Side-chain swaps in a minibinder against a Succinatimonas anti-sigma factor antagonist

The binder covered a largely helical surface of an anti-sigma factor antagonist from Succinatimonas, where leucine and phenylalanine side chains lay among serines and positively charged residues. The 76-residue design met this surface mainly with its first and fourth helices. All structures and binding effects described here were computed, and none was measured.

Target sequence, possibly a single domain of the protein: MKITPENFEKYTILTVEGRVDATTAETFYTQTAEFLEKDNKPLLLDFSNLEYISSAGLRSVLKIAKNCQTKHLFFACFALQKPVADVFKFSGFNTIIKIFADKDSAIASLTC

Starting binder: SEESYEEEQARKLMEFFKEIFKLLKEMIKENGLDDDIIFEFFGIKDEEEAFKFAEEDFEAAREKFAELLKFLLNIQ

Predicted starting complex, target first:
Amino acid sequence: MKITPENFEKYTILTVEGRVDATTAETFYTQTAEFLEKDNKPLLLDFSNLEYISSAGLRSVLKIAKNCQTKHLFFACFALQKPVADVFKFSGFNTIIKIFADKDSAIASLTC
Amino acid sequence: SEESYEEEQARKLMEFFKEIFKLLKEMIKENGLDDDIIFEFFGIKDEEEAFKFAEEDFEAAREKFAELLKFLLNIQ
């Protein structure tokens, strides 16, 4: 699993690559939480290269979402591959996590 | 004997449901709540009943999970 940050003036994009599973989910959460604490900006997760997410990974996503909600910061994911999108759908996470088809759609939503 | 694609997919879905249920219990406890709330919310007595409910009607179980997830996200 690899996380690549892009820090923009009004938001942060984290690109998540590979697998978020029981062995990587804590690292995913802690690295993401560090960016939230440091920058205190809207957070977008680029899942275009995320191939797999487990329940441990979904737990990390929910914790990130709650952290953003507490800070009154926008949070969304975008560009989910079908296997990952299916996991979000079957778990019900797609009803509580903002999900966009692509980066441009996610960025456009920030102006609401 | 049977390793049909449909049986494999059903098994994977139930395994995932059990993991999500465990996730919900952990998050309830992290918020200082008793996990009895989840059983009362779903009208069940224990997690074995939740698994039976999901086996019989996965879509209904998913809807209840989504409602509980929304509750957990919104508590202060």
């Amino acid at each position: 699993m690899k996380i690549t940050p892009e820090n923009f003036e009004k938001y942060t994009i984290l690109t998540v690559e590979g697998r978020v599973d029981a062995t990587t989910a804590e690292t995913f959460y802690t690295q993401t939480a560090e960016f939230l604490e440091k920058d205190n900006k809207p957070l977008l997760l680029d899942f275009s290269n995320l191939e797999y997410i487990s329940s441990a990974g979904l737990r990390s996503v929910l914790k990130i979402a709650k952290n953003c909600q507490t800070k009154h910061l926008f949070f969304a994911c975008f560009a989910l591959q079908k296997p990952v999108a299916d996991v979000f759908k079957f778990s019900g996470f797609n009803t509580i996590i903002k999900i966009f088809a692509d980066k441009d759609s996610a960025i456009a939503s920030l102006t609401c | 004997s049977e390793e049909s694609y449909e049986e494999e997919q059903a098994r994977k879905l139930m395994e995932f449901f059990k993991e999500i249920f465990k996730l919900l219990k952990e998050m309830i406890k992290e918020n200082g709540l008793d996990d009895d709330i989840i059983f009362e919310f779903f009208g069940i007595k224990d997690e074995e009943e939740a698994f039976k409910f999901a086996e019989e009607d996965f879509e209904a179980a998913r809807e209840k999970f989504a409602e509980l997830l929304k509750f957990l996200l919104n508590i202060q």

At the start, binder helix 1 ran past the target's Phe90, Ser55 and Arg59, while helix 4 and the tail reached its Ile96, Lys66 and Gln69. Each trial changed the best design so far, called the parent sequence, and was compared with it.

Trial 1. E30K ranked lower and was dropped. The binder's Glu30, on helix 1, had formed a salt bridge with the target's Arg59. With lysine there, the model could not place the binder with confidence. The charge reversal probably turned an attraction to the arginine into a repulsion.

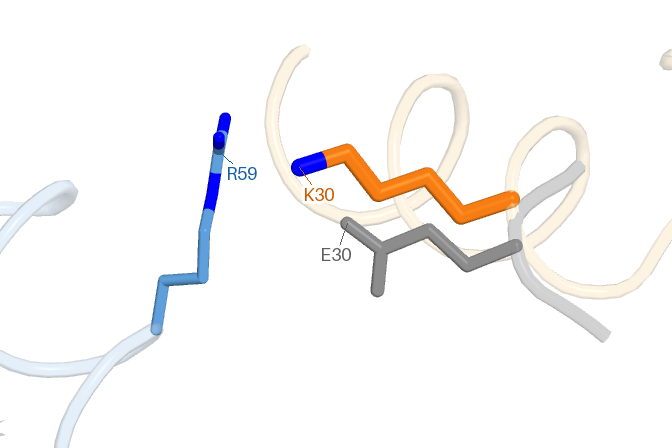
E30K beside the target's Arg59, with the old side chain gray, the new one orange and target residues blue, as in all the close-ups. In every panel, a dashed line is a polar contact in that particular model; the text goes by what most predictions agree on, which may be fewer bonds.

Trial 2. M27F left the ranking about the same. On binder helix 1, Met27 had rested against the target's Leu62, and phenylalanine kept that contact while also reaching the target's Lys66. Elsewhere, the binder's Phe58 lost touch with the target's Phe90. The site appeared to accept either hydrophobic side chain, and methionine stayed.

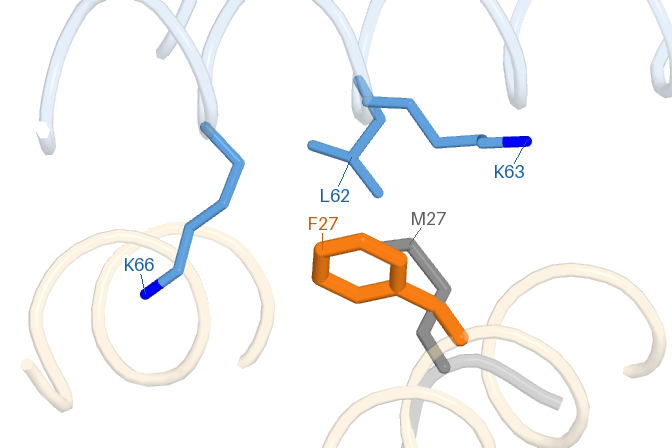
M27F with the target's Leu62, Lys63 and Lys66.

Trial 3. E19T made the design less likely to bind, by the model. Glu19, on binder helix 1, had been hydrogen-bonded to the target's Ser55, and the threonine variant had no reliable predicted placement. Threonine is shorter, uncharged and less at home in a helix, any of which could have mattered. Glutamate was retained.

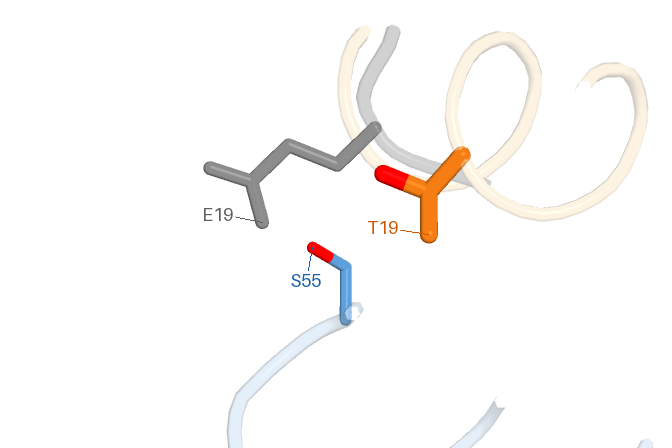
E19T next to the target's Ser55.

Trial 4. L72Y ranked higher and became the parent sequence. Leu72, near the end of binder helix 4, had held the target's Lys66 through a backbone hydrogen bond. Tyrosine preserved that bond and added packing against the target's Leu62 and Lys66, so the broad ring probably helped by covering the leucine and the nonpolar stem of the lysine. On helix 1, the binder's Met27 gained the target's Lys63, and its Ile20 shifted from the target's Ser91 to Leu58.

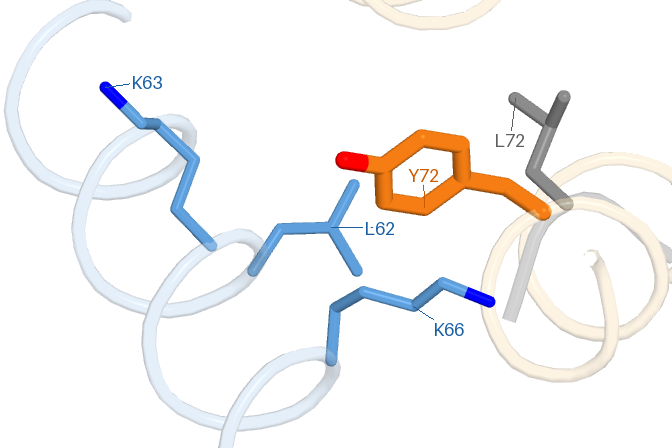
L72Y with the target's Leu62, Lys63 and Lys66.

Trial 5. R62K made no real difference to the ranking, so arginine remained. In the parent sequence, Arg62 of binder helix 4 lay against the target's Phe90 and donated a hydrogen bond to the backbone of its Lys89. Lysine kept only the Phe90 contact, and the binder's Ile20 moved back from the target's Leu58 to Ser91. The hydrogen bond therefore seemed dispensable when a long, positive side chain still met the ring.

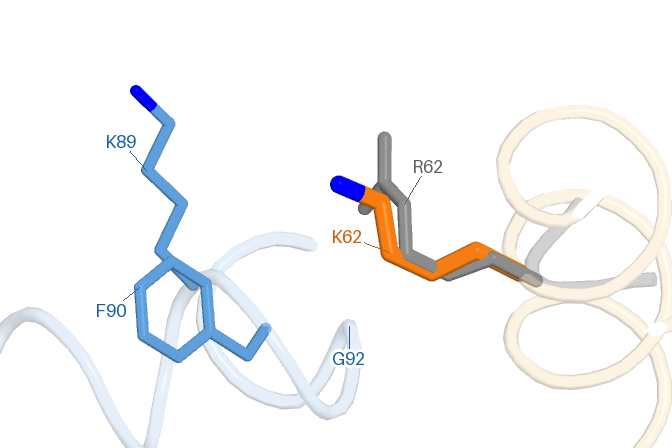
R62K near the target's Lys89, Phe90 and Gly92.

Trial 6. With L13K the design was more likely to bind, by the model, and the swap was carried forward. Leucine and lysine at this helix 1 position both touched the target's Phe90, so the contacts did not explain the gain. One possibility is that lysine offered the ring a hydrocarbon stem while its charged tip suited the surrounding water.

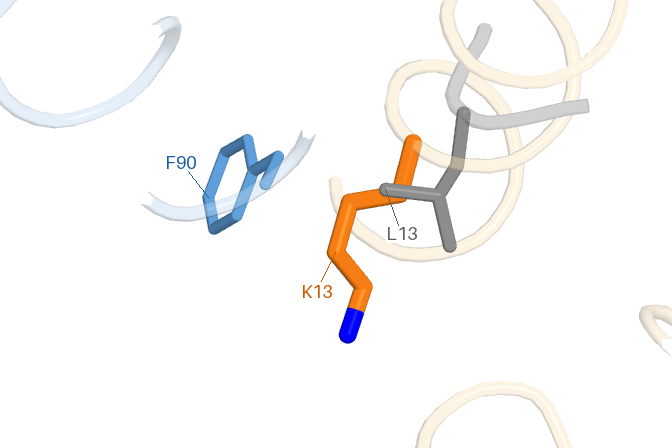
L13K beside the target's Phe90.

Trial 7. F16E ranked far lower and was discarded. Phe16, on binder helix 1, had nestled among the target's Ser54, Ser55, Leu58, Val87 and Ser91, whereas glutamate only grazed Val87. The likely cost was the loss of hydrophobic packing, together with a negative charge placed at a partly nonpolar site with no positive partner.

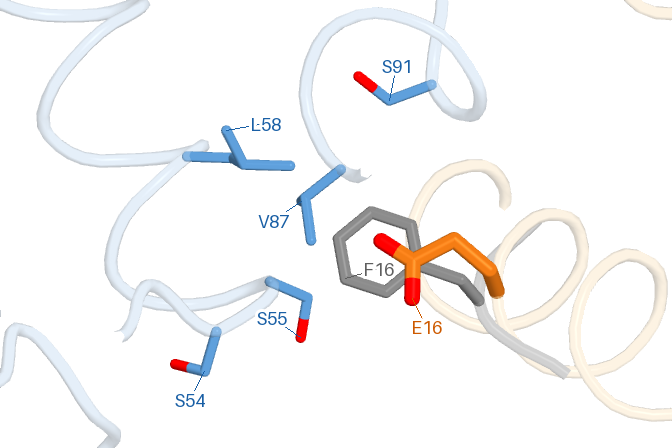
F16E among the target's Ser54, Ser55, Leu58, Val87 and Ser91.

Trial 8. I20L/L23I ranked higher, and both helix 1 swaps entered the parent sequence. The binder's Ile20 had contacted the target's Ser55 and Phe93, while Leu20 met Ser55, Leu58 and Ser91. At binder position 23, isoleucine lay against the target's Ser55 and Arg59, just as leucine had. Since the swaps moved a branch point without changing size or polarity, a better fit of shapes was the plausible cause. Neither was tried alone, so neither could take the credit.

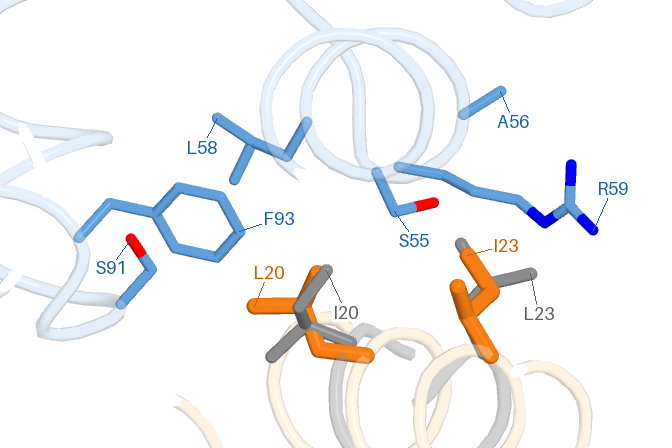
I20L/L23I with the target's Ser55, Ala56, Leu58, Arg59, Ser91 and Phe93.

Trial 9. L73A left the design much less likely to bind, by the model, and was not kept. Leu73, on binder helix 4, had fitted among the target's Leu62, Ala65, Lys66 and Ile96, with a backbone hydrogen bond to Lys66. Alanine retained only the Ile96 packing, and its backbone bonded to the target's Gln69 instead. Hydrogen bonds from the binder's Arg62 to the target's Lys89 backbone and from the binder's Asn74 to the target's Gln69 also disappeared. A methyl group was probably too small to fill this hydrophobic site.

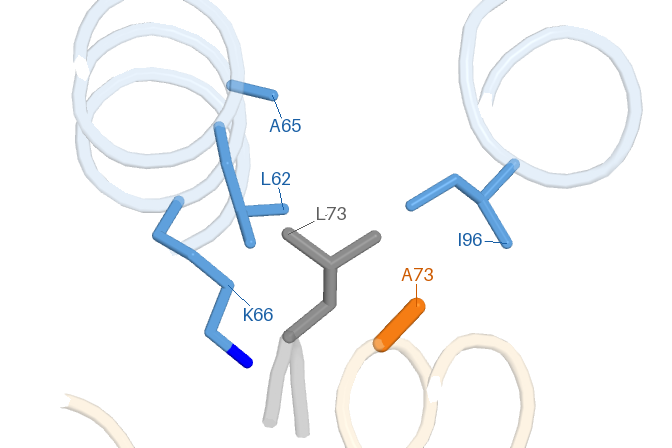
L73A with the target's Leu62, Ala65, Lys66 and Ile96.

Trial 10. L73F ranked lower, and leucine stayed. Phenylalanine kept all of leucine's contacts and added packing and a backbone hydrogen bond with the target's Gln69. Nearby, the binder's Leu69 reached the target's Gly92, and its Lys70 reached the target's Thr95. Yet the hydrogen bonds from the binder's Arg62 and Asn74 were lost, as they had been with alanine. The ring may have nudged helix 4 out of its seat, suggesting that the site preferred leucine's size and shape to a longer reach.

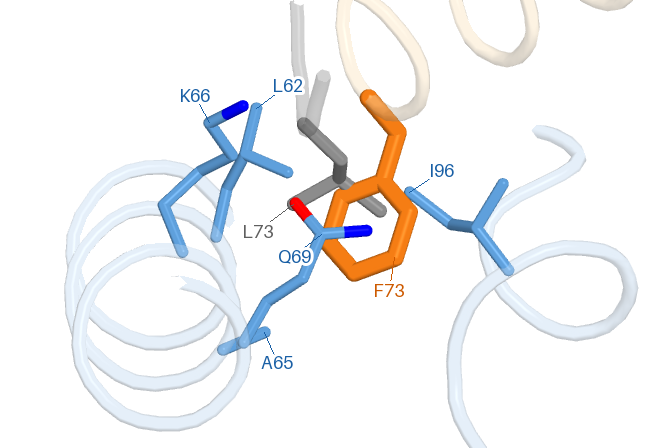
L73F with the target's Leu62, Ala65, Lys66, Gln69 and Ile96.

Trial 11. I75L ranked about level with the parent sequence and was not adopted. Both residues, in the binder's tail, made a backbone hydrogen bond to the target's Lys66. A main-chain contact would be expected to depend little on the choice between such similar side chains.

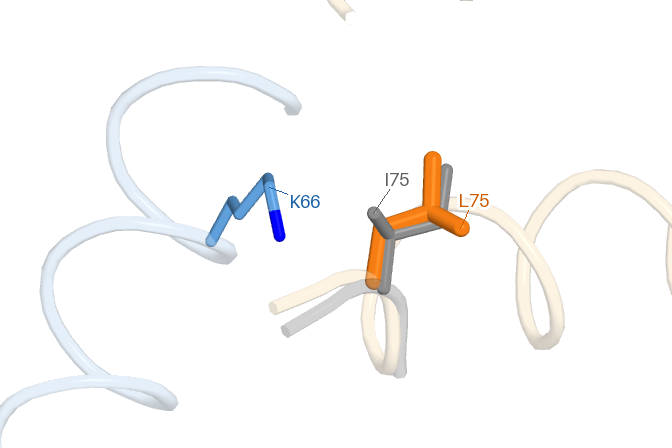
I75L beside the target's Lys66.

Trial 12. L20H dropped the design far down the ranking and was set aside. Like leucine, histidine on binder helix 1 touched the target's Ser55, Leu58 and Ser91, and it added a hydrogen bond to Ser55. The binder's Glu19 also settled against that serine, but its Phe16 lost the target's Ser54, Ser55 and Leu58. The new bond apparently could not pay for enclosing a polar ring and disturbing its neighbor's packing.

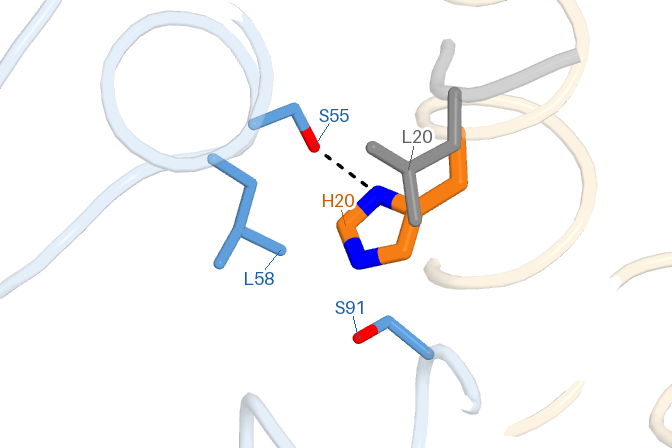
L20H with the target's Ser55, Leu58 and Ser91.

Trial 13. A66L was far less likely to bind, by the model, so alanine was kept. Ala66, on binder helix 4, had only brushed the target's Gly92, Thr95 and Ile96, while leucine pressed against Gly92. Helix 1 contacts changed as well: the binder's Phe16 traded the target's Ser54 and Ser55 for Ser91, its Leu20 lost Ser55, and its Glu26 gained a salt bridge with the target's Arg59. Extra bulk facing the glycine loop probably tilted the binder away from its earlier fit.

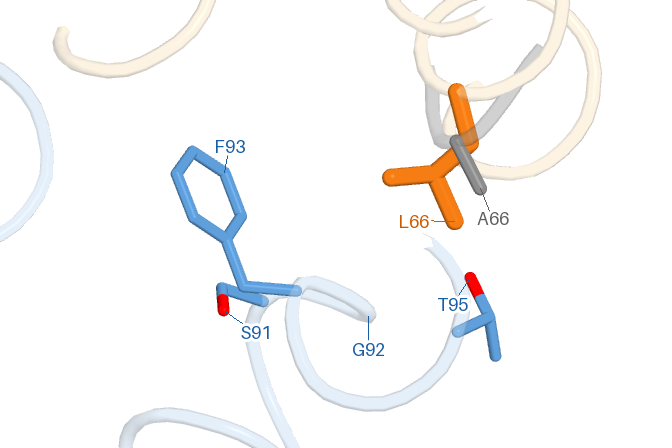
A66L facing the target's Ser91, Gly92, Phe93 and Thr95.

Trial 14. L20S/N31W ranked much lower, and both helix 1 swaps were dropped. The binder's Leu20 had been seated against the target's Ser55, Leu58 and Ser91, whereas its Asn31 had scarcely reached the target's Lys66. The variant could not be positioned confidently, so its contacts were unknown. Losing leucine to a small polar residue would fit the histidine result, but the bulky tryptophan could also have been responsible.

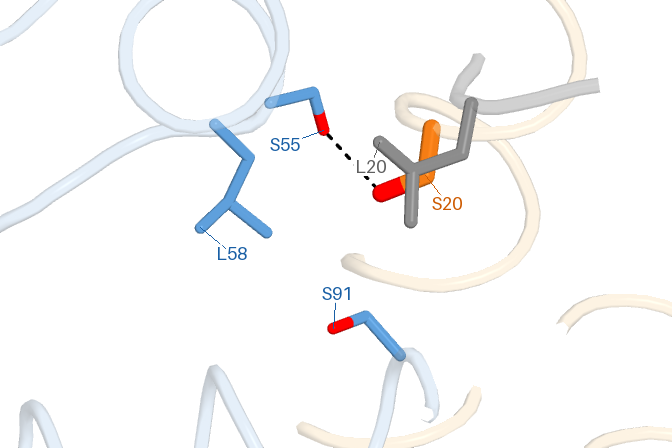
The L20S swap with the target's Ser55, Leu58 and Ser91.

Trial 15. E19Q/Y72W made binding much less likely, by the model, and neither swap was retained. On binder helix 1, Gln19 hardly touched the target's Ser55, to which Glu19 had been hydrogen-bonded. On helix 4, Trp72 covered the target's Leu62 and Lys66 as tyrosine had, and made a backbone hydrogen bond to Lys66. Elsewhere, the binder's Phe16, Met27 and Leu73 lost the target's Ser54, Lys63 and Leu62, respectively. Removing glutamate had also hurt in trial 3, but crowding by the larger ring was plausible too, and the effects could not be separated.

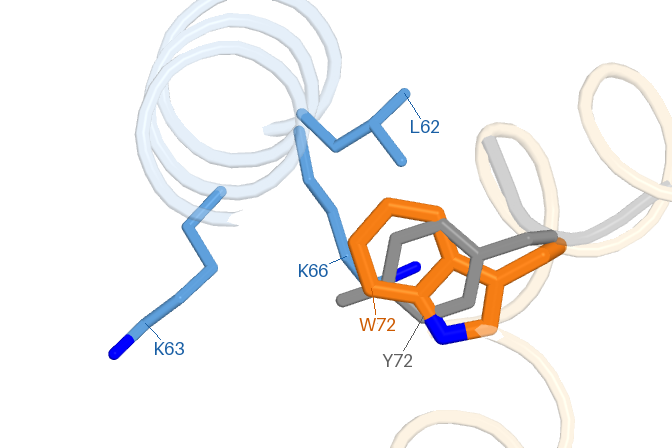
The Y72W swap with the target's Leu62, Lys63 and Lys66.

Trial 16. F16L ranked higher and was kept. In the parent sequence, Phe16 of binder helix 1 touched the target's Ser54, Ser55, Leu58, Val87 and Phe90, while leucine touched just Ser55 and Ser91. This narrower footprint did not itself explain the gain. Unlike glutamate, leucine kept the position nonpolar, and its smaller size may have let the helix settle more comfortably.

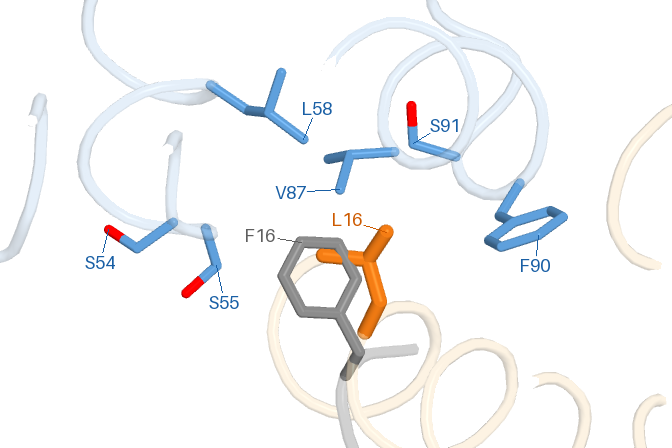
F16L among the target's Ser54, Ser55, Leu58, Val87, Phe90 and Ser91.

The design from trial 16 was the best overall. It carried L13K/F16L/I20L/L23I/Y72 in place of the starting residues, the last from L72Y, ranked far higher than the start and had a confidently predicted interface.

Final binder: SEESYEEEQARKKMELFKELFKILKEMIKENGLDDDIIFEFFGIKDEEEAFKFAEEDFEAAREKFAELLKFYLNIQ

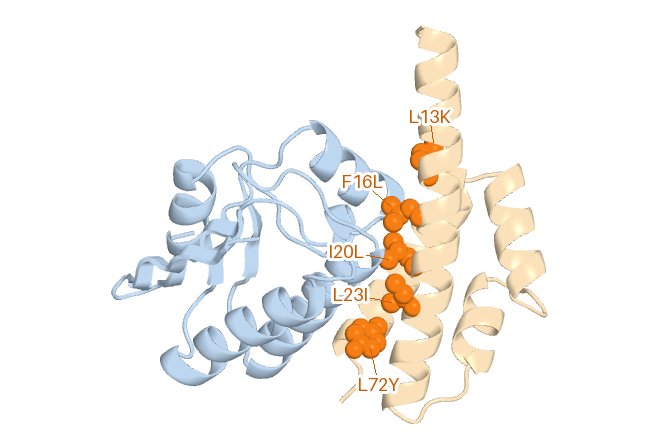
The final complex, with the target pale blue, the binder pale orange and the side chains that differ from the start as orange spheres.

The predictions favored a binder with well-fitted, medium-sized hydrophobic side chains at the center of the interface. On helix 1, that meant Leu16, Leu20 and Ile23 over the target's Ser55, Leu58, Arg59 and Ser91, the last two swaps having been tested only as a pair. On helix 4, it meant Leu73 among the target's Leu62, Ala65, Lys66 and Ile96, Tyr72 over Leu62 and Lys66, and a small Ala66 opposite the target's Gly92. Around this core, the model preferred the binder's Glu19 at the target's Ser55, Glu30 at Arg59 and Lys13 at Phe90, while binder positions 27, 62 and 75 tolerated similar residues. It disfavored charged or polar side chains at binder positions 16 and 20, threonine at 19, a positive charge at 30, added bulk at 66, and either shrinking or enlarging the leucine at 73.